Reading a Charged Helix and Its Neighboring Loop: Worked Problems in Minibinder Design

How does a small helical protein hold a surface that mixes charge with grease? The target is the Swiss Army Knife 2H phosphoesterase domain-containing protein from Paenibacillus. The site centers on a helix where acidic and basic side chains sit beside isoleucine and proline, and it runs on into a loop with tryptophan, glycine and lysine. A binder must pair the charges and also cover the greasy parts. Every structure and every verdict below is computed, not measured in a laboratory.

Target sequence: MTWFETKGTITYFETWAIAECPKDIMNYYGHWVYRTHHVKLNKPKFGSHISIIRGEDVDPERKIRFWGKYAHQPLTFAYSNEMGHNAEHYWLPVYSREMERLRTELGLPKDPPFGFHLTLGRIPH

The starting binder has 87 residues, and its second and third helices face the site. Each candidate is built from the best design so far. If it is predicted to be better, it takes that place; otherwise its mutations are dropped.

Starting binder sequence: MTLAELRQYAIDLAKRSKATSVGAVRAAGMSQSKVDLVLDAFNEIIDTAENPGSNRQQLKDAVQRTGNVVKAVKENIAKFRREKAAQ

The predicted pose of the binder on its target:
């Protein structure tokens, strides 16, 4: 298992927070899925991204202090080249202490419900 | 809108929102620590907007954060009122 470190850009919208990630990551591994698994993935709705907060309930006092505070700032994350998949999606595993901190500042568990991951795309149908 | 106009807009919006939100928190009967929380959040936004080094994106983010804080303050007041009514 090999891990690569890079940066994304923090974006907040509605009740969500994501890291916008370099398109090259999604494009490279999406092409790898096509060539090796013979699946042409549908692109994710938000492009190359990692979901940090997914519309989760957050105490309003935490939102007063922290929501939007880091908008458009860089955020460091690591991703693995060992792709995961199930019947619906392909993804890369992600680890980031900064993403964990963003969650715990809001009073959320450091791990999101499905772990941090960079979605490569949806399997058609 | 010029950078100077956006900066002034961001400052004015944050200052008005601060006054309104602090007033709402006080009117709801919330503690001084809750008032200070709101003051600190808006003062942070104002400091960013008043910083002459802030670029257009930072000023846009300040405007958006002002709206988010206003919304979160309303949520906190609603939560406080529900908790008080349950006593």
């Amino acid at each position: 298992m090999t891990w690569f470190e890079t940066k994304g850009t923090i974006t907040y919208f509605e009740t969500w927070a994501i890291a916008e990630c370099p398109k090259d990551i999604m494009n490279y591994y999406g092409h790898w899925v096509y060539r090796t698994h013979h699946v042409k993935l549908n692109k994710p709705k938000f492009g190359s991204h990692i979901s940090i907060i997914r519309g989760e309930d957050v105490d309003p006092e935490r939102k007063i202090r922290f929501w939007g505070k880091y908008a458009h700032q860089p955020l460091t994350f690591a991703y693995s080249n060992e792709m995961g998949h199930n019947a619906e999606h392909y993804w890369l595993p992600v680890y980031s202490r900064e993403m964990e901190r963003l969650r715990t500042e809001l009073g959320l568990p450091k791990d999101p419900p499905f772990g941090f991951h960079l979605t490569l795309g949806r399997i058609p149908h | 809108m010029t950078l100077a106009e956006l900066r002034q807009y961001a400052i004015d919006l944050a200052k008005r929102s601060k006054a309104t939100s602090v007033g709402a928190v006080r009117a709801a009967g919330m503690s001084q620590s809750k008032v200070d929380l709101v003051l600190d959040a808006f003062n942070e936004i104002i400091d960013t907007a008043e910083n002459p080094g802030s670029n257009r994106q930072q000023l846009k983010d300040a405007v958006q954060r002002t709206g988010n804080v206003v919304k979160a303050v309303k949520e906190n007041i609603a939560k406080f009122r529900r908790e008080k009514a349950a006593q």

Q: On binder helix 3, Ala72 packs against target Lys63 and Ile64, while Glu75 touches target Pro60 and forms a salt bridge with Lys63. Gain, loss or no change in predicted binding from alanine 72 to threonine with glutamate 75 to aspartate?

A: Loss, and a large one. The model places neither new side chain reliably. Aspartate keeps the negative charge but is shorter, which may weaken the pairing with Lys63; threonine's share is unknown.

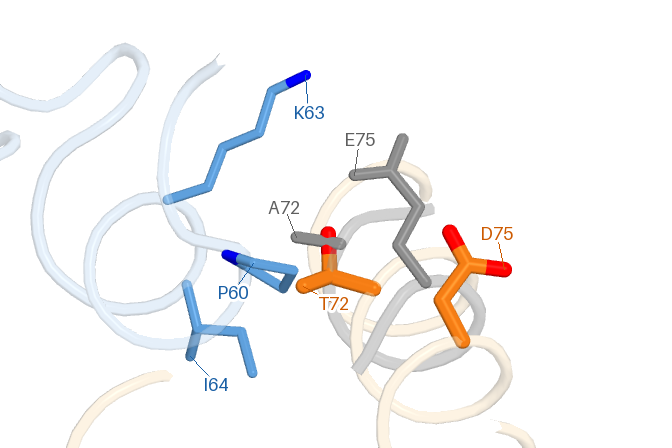
Close-up of alanine 72 to threonine and glutamate 75 to aspartate, with old side chains gray, new ones orange, and the target's Pro60, Lys63 and Ile64 blue. Here and below, any dashes link polar atoms that lie close in one sampled model; a bond that most other predictions lack is treated as absent in the text.

Q: On helix 2, Leu37 packs against target Glu61, Ile64 and Arg65, Val38 grazes Ile64, and Glu44 pairs with Lys69. Glu75 is as before. What is the predicted verdict on leucine 37 to isoleucine, valine 38 to alanine, glutamate 44 to tryptophan and glutamate 75 to methionine?

A: Detrimental, by a wide margin. No new contact can be read with confidence. Two acids that pair with target lysines are gone, a plausible cause, though the four mutations cannot be separated.

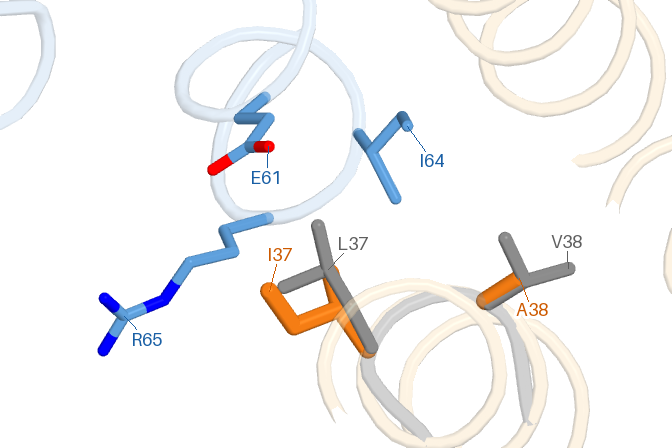
Close-up of leucine 37 to isoleucine and valine 38 to alanine, laid onto the earlier design's pose, with the target's Glu61, Ile64 and Arg65.

Q: Binder Asn76, on helix 3, rests on target Pro60. Take asparagine 76 to tyrosine, alanine 72 to histidine, glutamate 75 to lysine and glutamate 44 to glycine. Is this variant predicted to retain less affinity for the target than the best design so far?

A: Yes, far less. Tyr76 does reach Pro60, Glu61 and Ile64, and His72 still meets Lys63. But Lys75 touches only Pro60, Gly44 holds nothing steadily, and binder Lys34 loses its salt bridge with Glu61. Placing Lys75 near target Lys63 probably swaps attraction for repulsion.

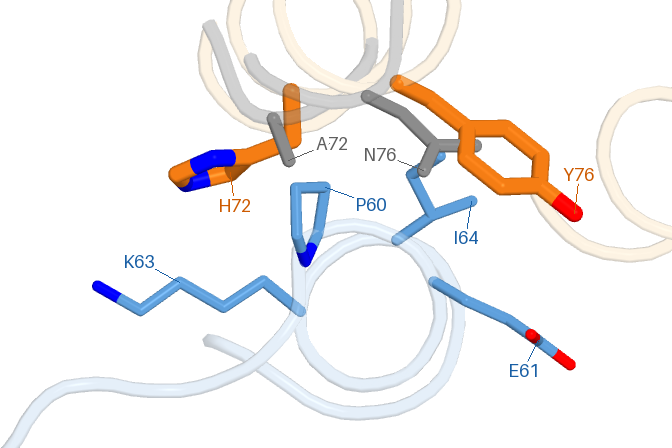
Close-up of asparagine 76 to tyrosine and alanine 72 to histidine, with the target's Pro60, Glu61, Lys63 and Ile64.

Q: Glu75 and Asn76 both touch target Pro60, and Glu75 also pairs with Lys63. Gain, loss or no change in modelled binding from glutamate 75 to tryptophan with asparagine 76 to serine?

A: Loss, again large. Trp75 and Ser76 both still pack against Pro60, so that contact alone is not enough. The missing salt bridge to Lys63 is the likeliest reason, since tryptophan has no charge to offer.

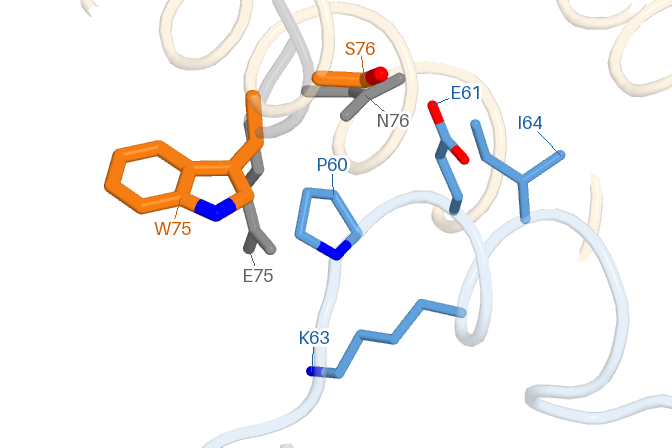
Close-up of asparagine 76 to serine and glutamate 75 to tryptophan, with the target's Pro60, Glu61, Lys63 and Ile64.

Q: Leu37 lies over target Glu61, Ile64 and Arg65, and Ala72 over Lys63 and Ile64. What is the expected verdict on leucine 37 to tyrosine with alanine 72 to valine?

A: Detrimental, strongly so. The new side chains have no dependable placement. Both are bulkier than the originals, so crowding is a reasonable guess, but the pair does not show which one matters.

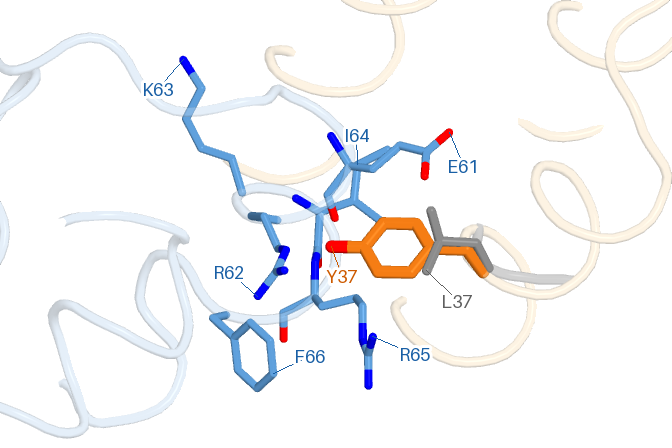
Close-up of leucine 37 to tyrosine, laid onto the earlier design's pose, with the target's Glu61, Arg62, Lys63, Ile64, Arg65 and Phe66.

Q: Lys34 pairs with target Glu61. Val73, on helix 3, packs against Ile64, which Val38 grazes. Lys79 pairs with Asp59 and touches Pro60. Does the variant with lysine 34 to aspartate, valine 38 to isoleucine, valine 73 to phenylalanine and lysine 79 to tyrosine retain less predicted affinity than the best design so far?

A: Yes, much less. The model settles on no trustworthy arrangement for them. Asp34 would set negative against negative at Glu61, and Tyr79 cannot supply the positive charge that Asp59 had; these are likely contributors.

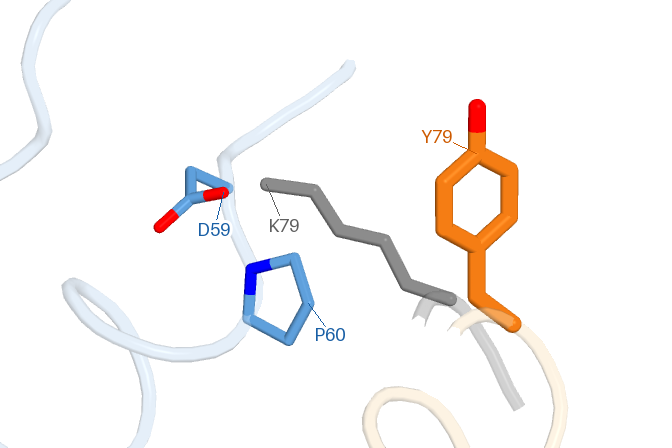
Close-up of lysine 79 to tyrosine, laid onto the earlier design's pose, with the target's Asp59 and Pro60.

Q: Leu37 and Val73 both pack against target Ile64, and Leu37 also covers Glu61 and Arg65. Gain, loss or no change in predicted binding from leucine 37 to valine with valine 73 to alanine?

A: Loss, a large one. Where the new side chains sit is uncertain. Each is smaller than the one it replaces, so the greasy cover over Ile64 probably thins, though neither change is tested alone.

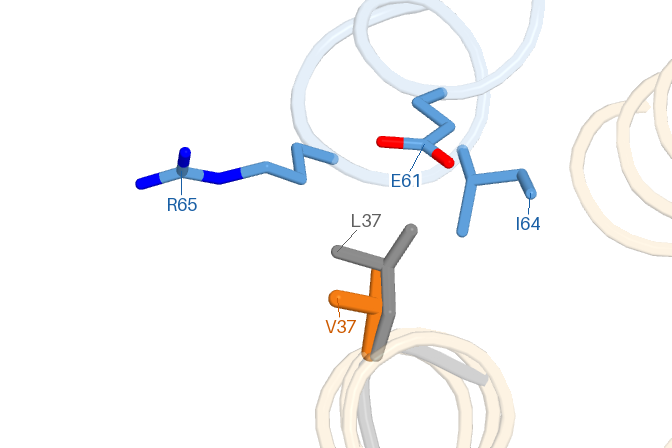
Close-up of leucine 37 to valine, laid onto the earlier design's pose, with the target's Glu61, Ile64 and Arg65.

Q: On helix 3, Asp61 touches target Ala71 and hydrogen-bonds His72; binder Arg65 hydrogen-bonds the backbone of target Arg65 and packs on Lys69. What is the modelled verdict on aspartate 61 to lysine, arginine 65 to lysine, glutamate 75 to phenylalanine and asparagine 76 to tyrosine?

A: Detrimental, heavily. None of the four can be placed with assurance. Two acids vanish from a site rich in basic residues, which may explain much of it; the blame cannot be divided further.

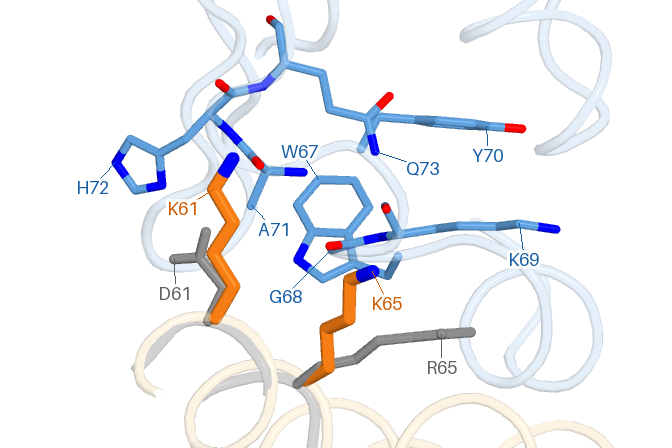
Close-up of arginine 65 to lysine and aspartate 61 to lysine, laid onto the earlier design's pose, with the target's Trp67, Gly68, Lys69, Tyr70, Ala71, His72 and Gln73.

Q: Gln64, on helix 3, only brushes target Tyr12, while Ala72 packs against Lys63 and Ile64. Does the variant with glutamine 64 to isoleucine and alanine 72 to phenylalanine retain less predicted affinity than the best design so far?

A: No, it holds far more, and both mutations are carried forward. Phe72 keeps Lys63 and Ile64 and adds Trp67; Ile64 of the binder finds no steady partner. The wider aromatic surface is a likely source of the gain, though the two changes arrive together. Asp61 loses its packing on His72 but keeps the hydrogen bond.

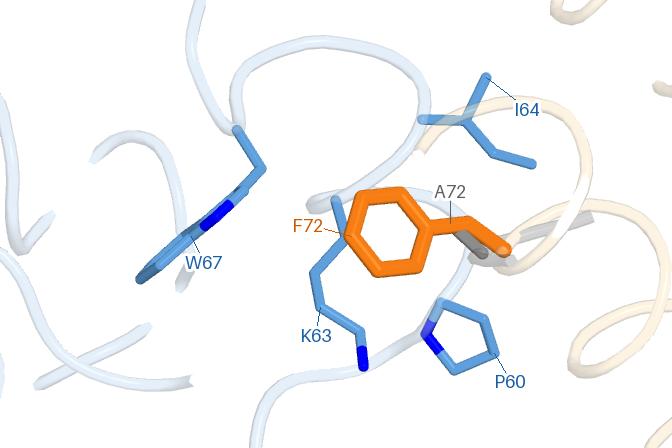
Close-up of alanine 72 to phenylalanine, with the target's Pro60, Lys63, Ile64 and Trp67.

Q: Leu37 still covers Glu61, Ile64 and Arg65 of the target; Glu44 and Glu75 pair with Lys69 and Lys63; Arg65 holds the backbone of target Arg65. Gain, loss or no change in expected binding from leucine 37 to methionine, glutamate 44 to aspartate, arginine 65 to lysine and glutamate 75 to isoleucine?

A: Loss, and large. The altered contacts cannot be trusted. Isoleucine 75 gives up the charge facing Lys63, a probable factor, but three other mutations share the result.

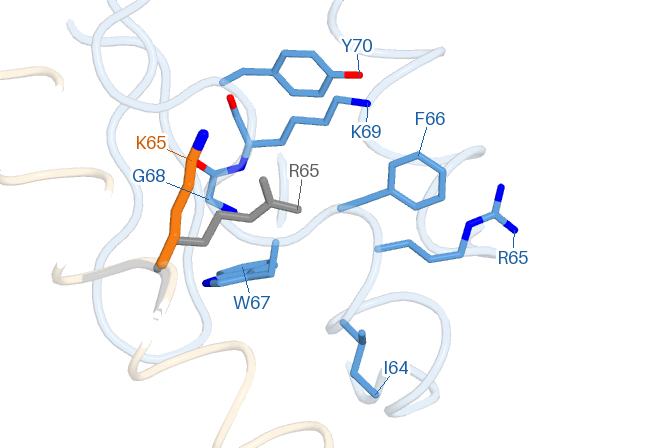
Close-up of arginine 65 to lysine, laid onto the earlier design's pose, with the target's Ile64, Arg65, Phe66, Trp67, Gly68, Lys69 and Tyr70.

Q: Lys34 pairs with target Glu61, Asp61 hydrogen-bonds His72, Phe72 packs on Lys63, Ile64 and Trp67, and Glu75 pairs with Lys63. What is the predicted verdict on lysine 34 to tyrosine, aspartate 61 to leucine, phenylalanine 72 to tyrosine and glutamate 75 to glutamine?

A: Detrimental, by a large margin. The new contacts stay unresolved. Three charged side chains become neutral, so lost charge pairing is the simplest inference.

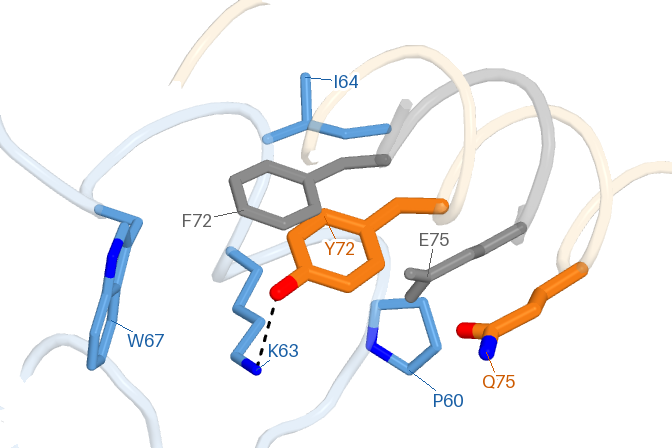
Close-up of phenylalanine 72 to tyrosine and glutamate 75 to glutamine, with the target's Pro60, Lys63, Ile64 and Trp67.

Q: Asn51, in a loop, and Lys60, on helix 3, hold nothing steadily. Phe72 packs on target Lys63, Ile64 and Trp67, and Asn76 on Pro60. Does the variant with asparagine 51 to aspartate, lysine 60 to glutamate, phenylalanine 72 to alanine and asparagine 76 to leucine retain less modelled affinity than the best design so far?

A: No, it retains about the same, so nothing is carried forward. Ala72 gives up Trp67, but Leu76 adds Glu61 and Ile64 to Pro60, and Asn68 now packs on Trp67. Greasy contact lost at one position seems to be repaid at another.

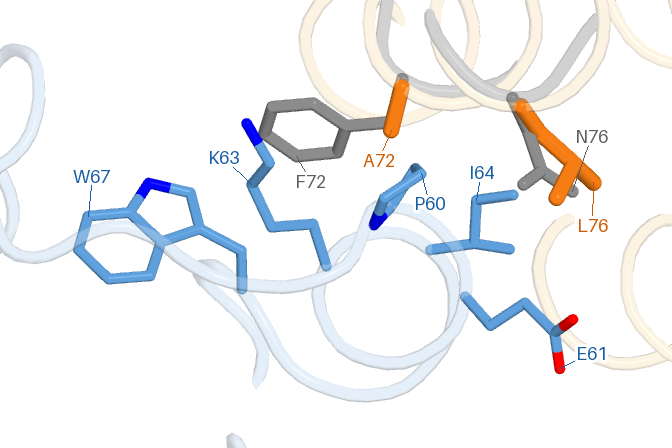
Close-up of phenylalanine 72 to alanine and asparagine 76 to leucine, with the target's Pro60, Glu61, Lys63, Ile64 and Trp67.

Q: Gln57, on helix 3, hydrogen-bonds and packs against target His72; Phe72 is as before. Gain, loss or no change in predicted binding from glutamine 57 to glutamate with phenylalanine 72 to alanine?

A: Loss, a large one. Neither replacement has a clear position. Here the smaller Ala72 comes without Leu76, so uncompensated loss of greasy contact may matter, but Glu57 may be equally to blame.

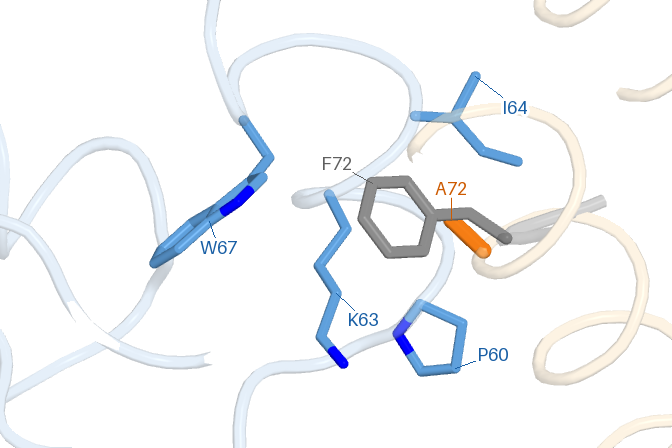
Close-up of phenylalanine 72 to alanine, with the target's Pro60, Lys63, Ile64 and Trp67.

Q: Phe72 covers target Lys63, Ile64 and Trp67, and Asn76 touches Pro60. What is the expected verdict on phenylalanine 72 to alanine with asparagine 76 to leucine, and nothing else?

A: Neutral; the best design so far stays. The contacts match those seen when Asp51 and Glu60 were also present, which suggests that those two add little. The inference of an even trade between positions 72 and 76 holds.

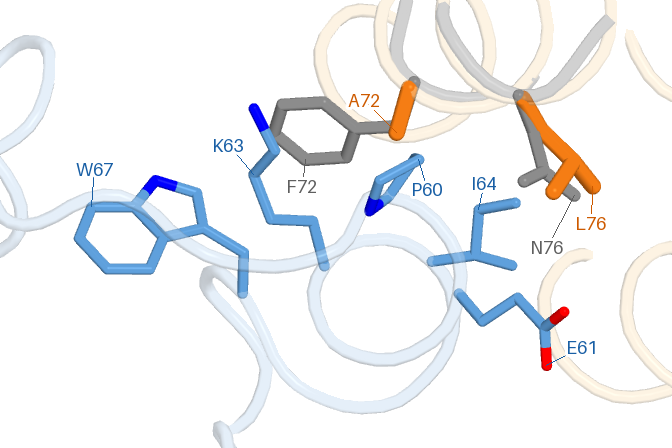
Close-up of phenylalanine 72 to alanine and asparagine 76 to leucine, with the target's Pro60, Glu61, Lys63, Ile64 and Trp67.

Q: Glu44 pairs with target Lys69, Arg65 holds the backbone of target Arg65 and packs on Lys69, Asn68 grazes Trp67, and Asn76 rests on Pro60. Does the variant with glutamate 44 to tryptophan, arginine 65 to methionine, asparagine 68 to aspartate and asparagine 76 to aspartate retain less predicted affinity than the best design so far?

A: Yes, far less. The binder is modelled in a different pose: Trp44 meets target Trp32, Met65 packs on His31, Trp32 and Arg35, Asp68 pairs with Arg35, and Asp76 hydrogen-bonds Tyr28. Losing the charged side chains at 44 and 65 may loosen the original pose.

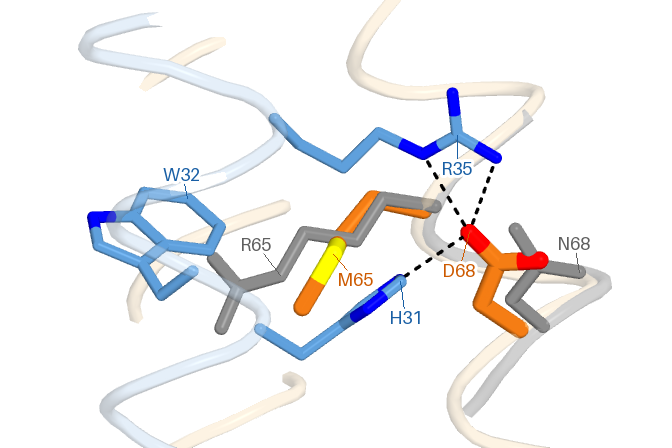
Close-up of arginine 65 to methionine and asparagine 68 to aspartate, with the old binder laid onto the new pose and the target's His31, Trp32 and Arg35.

Q: Binder Arg65 hydrogen-bonds the backbone of target Arg65 and packs on Lys69, while Glu75 pairs with Lys63. Gain, loss or no change in modelled binding from arginine 65 to glutamine with glutamate 75 to leucine?

A: Loss, and large. No firm new contacts emerge. Leucine cannot pair with Lys63, a likely part of the cause; the effect of Gln65 stays hidden behind it.

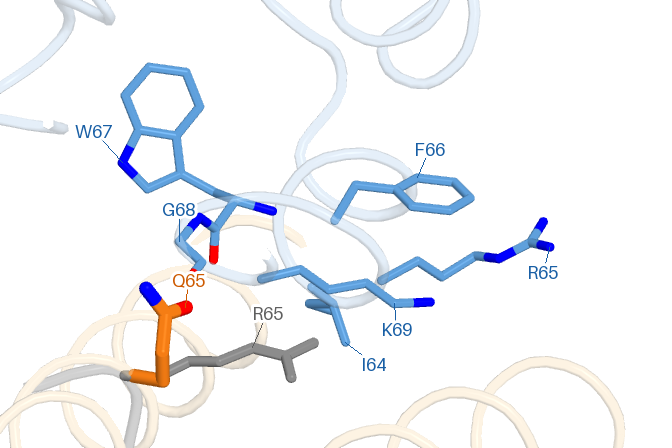
Close-up of arginine 65 to glutamine, laid onto the earlier design's pose, with the target's Ile64, Arg65, Phe66, Trp67, Gly68 and Lys69.

Q: Binder Ile64 has no steady partner and Asn68 only skims target Trp67; Phe72 and Asn76 are as before. What is the predicted verdict on isoleucine 64 to glutamine, asparagine 68 to phenylalanine, phenylalanine 72 to alanine and asparagine 76 to leucine?

A: Beneficial, plainly, and all four are carried forward. Phe68 packs on Tyr12, Trp67 and Gly68, Gln64 hydrogen-bonds the backbone of Tyr12, and Leu76 again covers Pro60, Glu61 and Ile64. The changes at 72 and 76 are neutral by themselves, so the gain probably comes from Phe68, Gln64 or both.

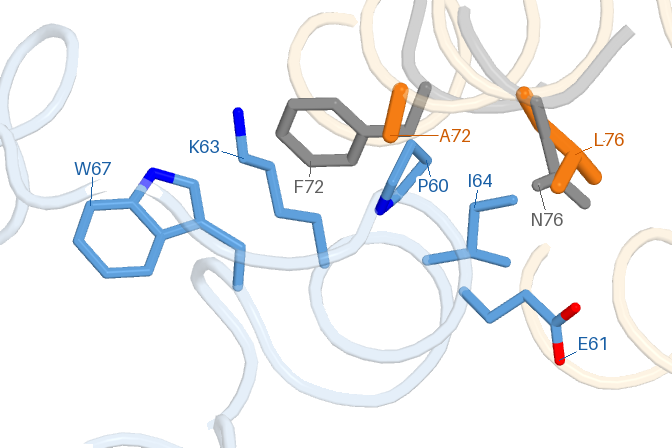
Close-up of phenylalanine 72 to alanine and asparagine 76 to leucine, with the target's Pro60, Glu61, Lys63, Ile64 and Trp67.

This last candidate is the best overall, and it is predicted to be far better than the start. Since positions 64 and 72 are back to their original residues, it differs from the start only by asparagine 68 to phenylalanine and asparagine 76 to leucine.

Final binder sequence: MTLAELRQYAIDLAKRSKATSVGAVRAAGMSQSKVDLVLDAFNEIIDTAENPGSNRQQLKDAVQRTGFVVKAVKELIAKFRREKAAQ

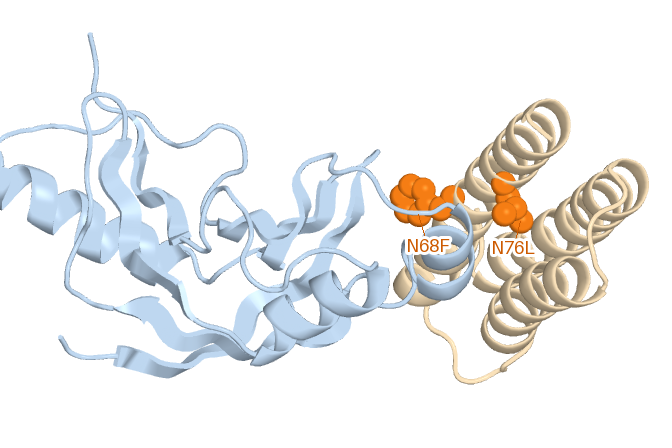
The whole final complex, with the target pale blue, the binder pale orange, and the side chains that differ from the start as orange spheres.

What does this target want from a binder? The predictions favor charge pairing at the rim: a glutamate at 75 for target Lys63, and lysines at 34 and 79 for Glu61 and Asp59. Eight different replacements for Glu75 all coincide with large predicted losses, though always alongside other mutations. Asp61 and Gln57 suit His72, and Arg65 suits the backbone near the helix end; their replacements also fare badly, but never alone.

Between the charges, the predictions favor fitted greasy contact. Leu37 and Val73 cover Ile64, and none of the alternatives tried there helps. Leucine at 76 works beside a small alanine at 72, while phenylalanine at 72 works with asparagine at 76. An aromatic at 68 appears to suit Tyr12 and Trp67, with Gln64 as a possible helper. What to avoid, on these predictions, is giving up a charge pair for bulk, placing like charges together, or shrinking the cover over Ile64 without repaying it nearby.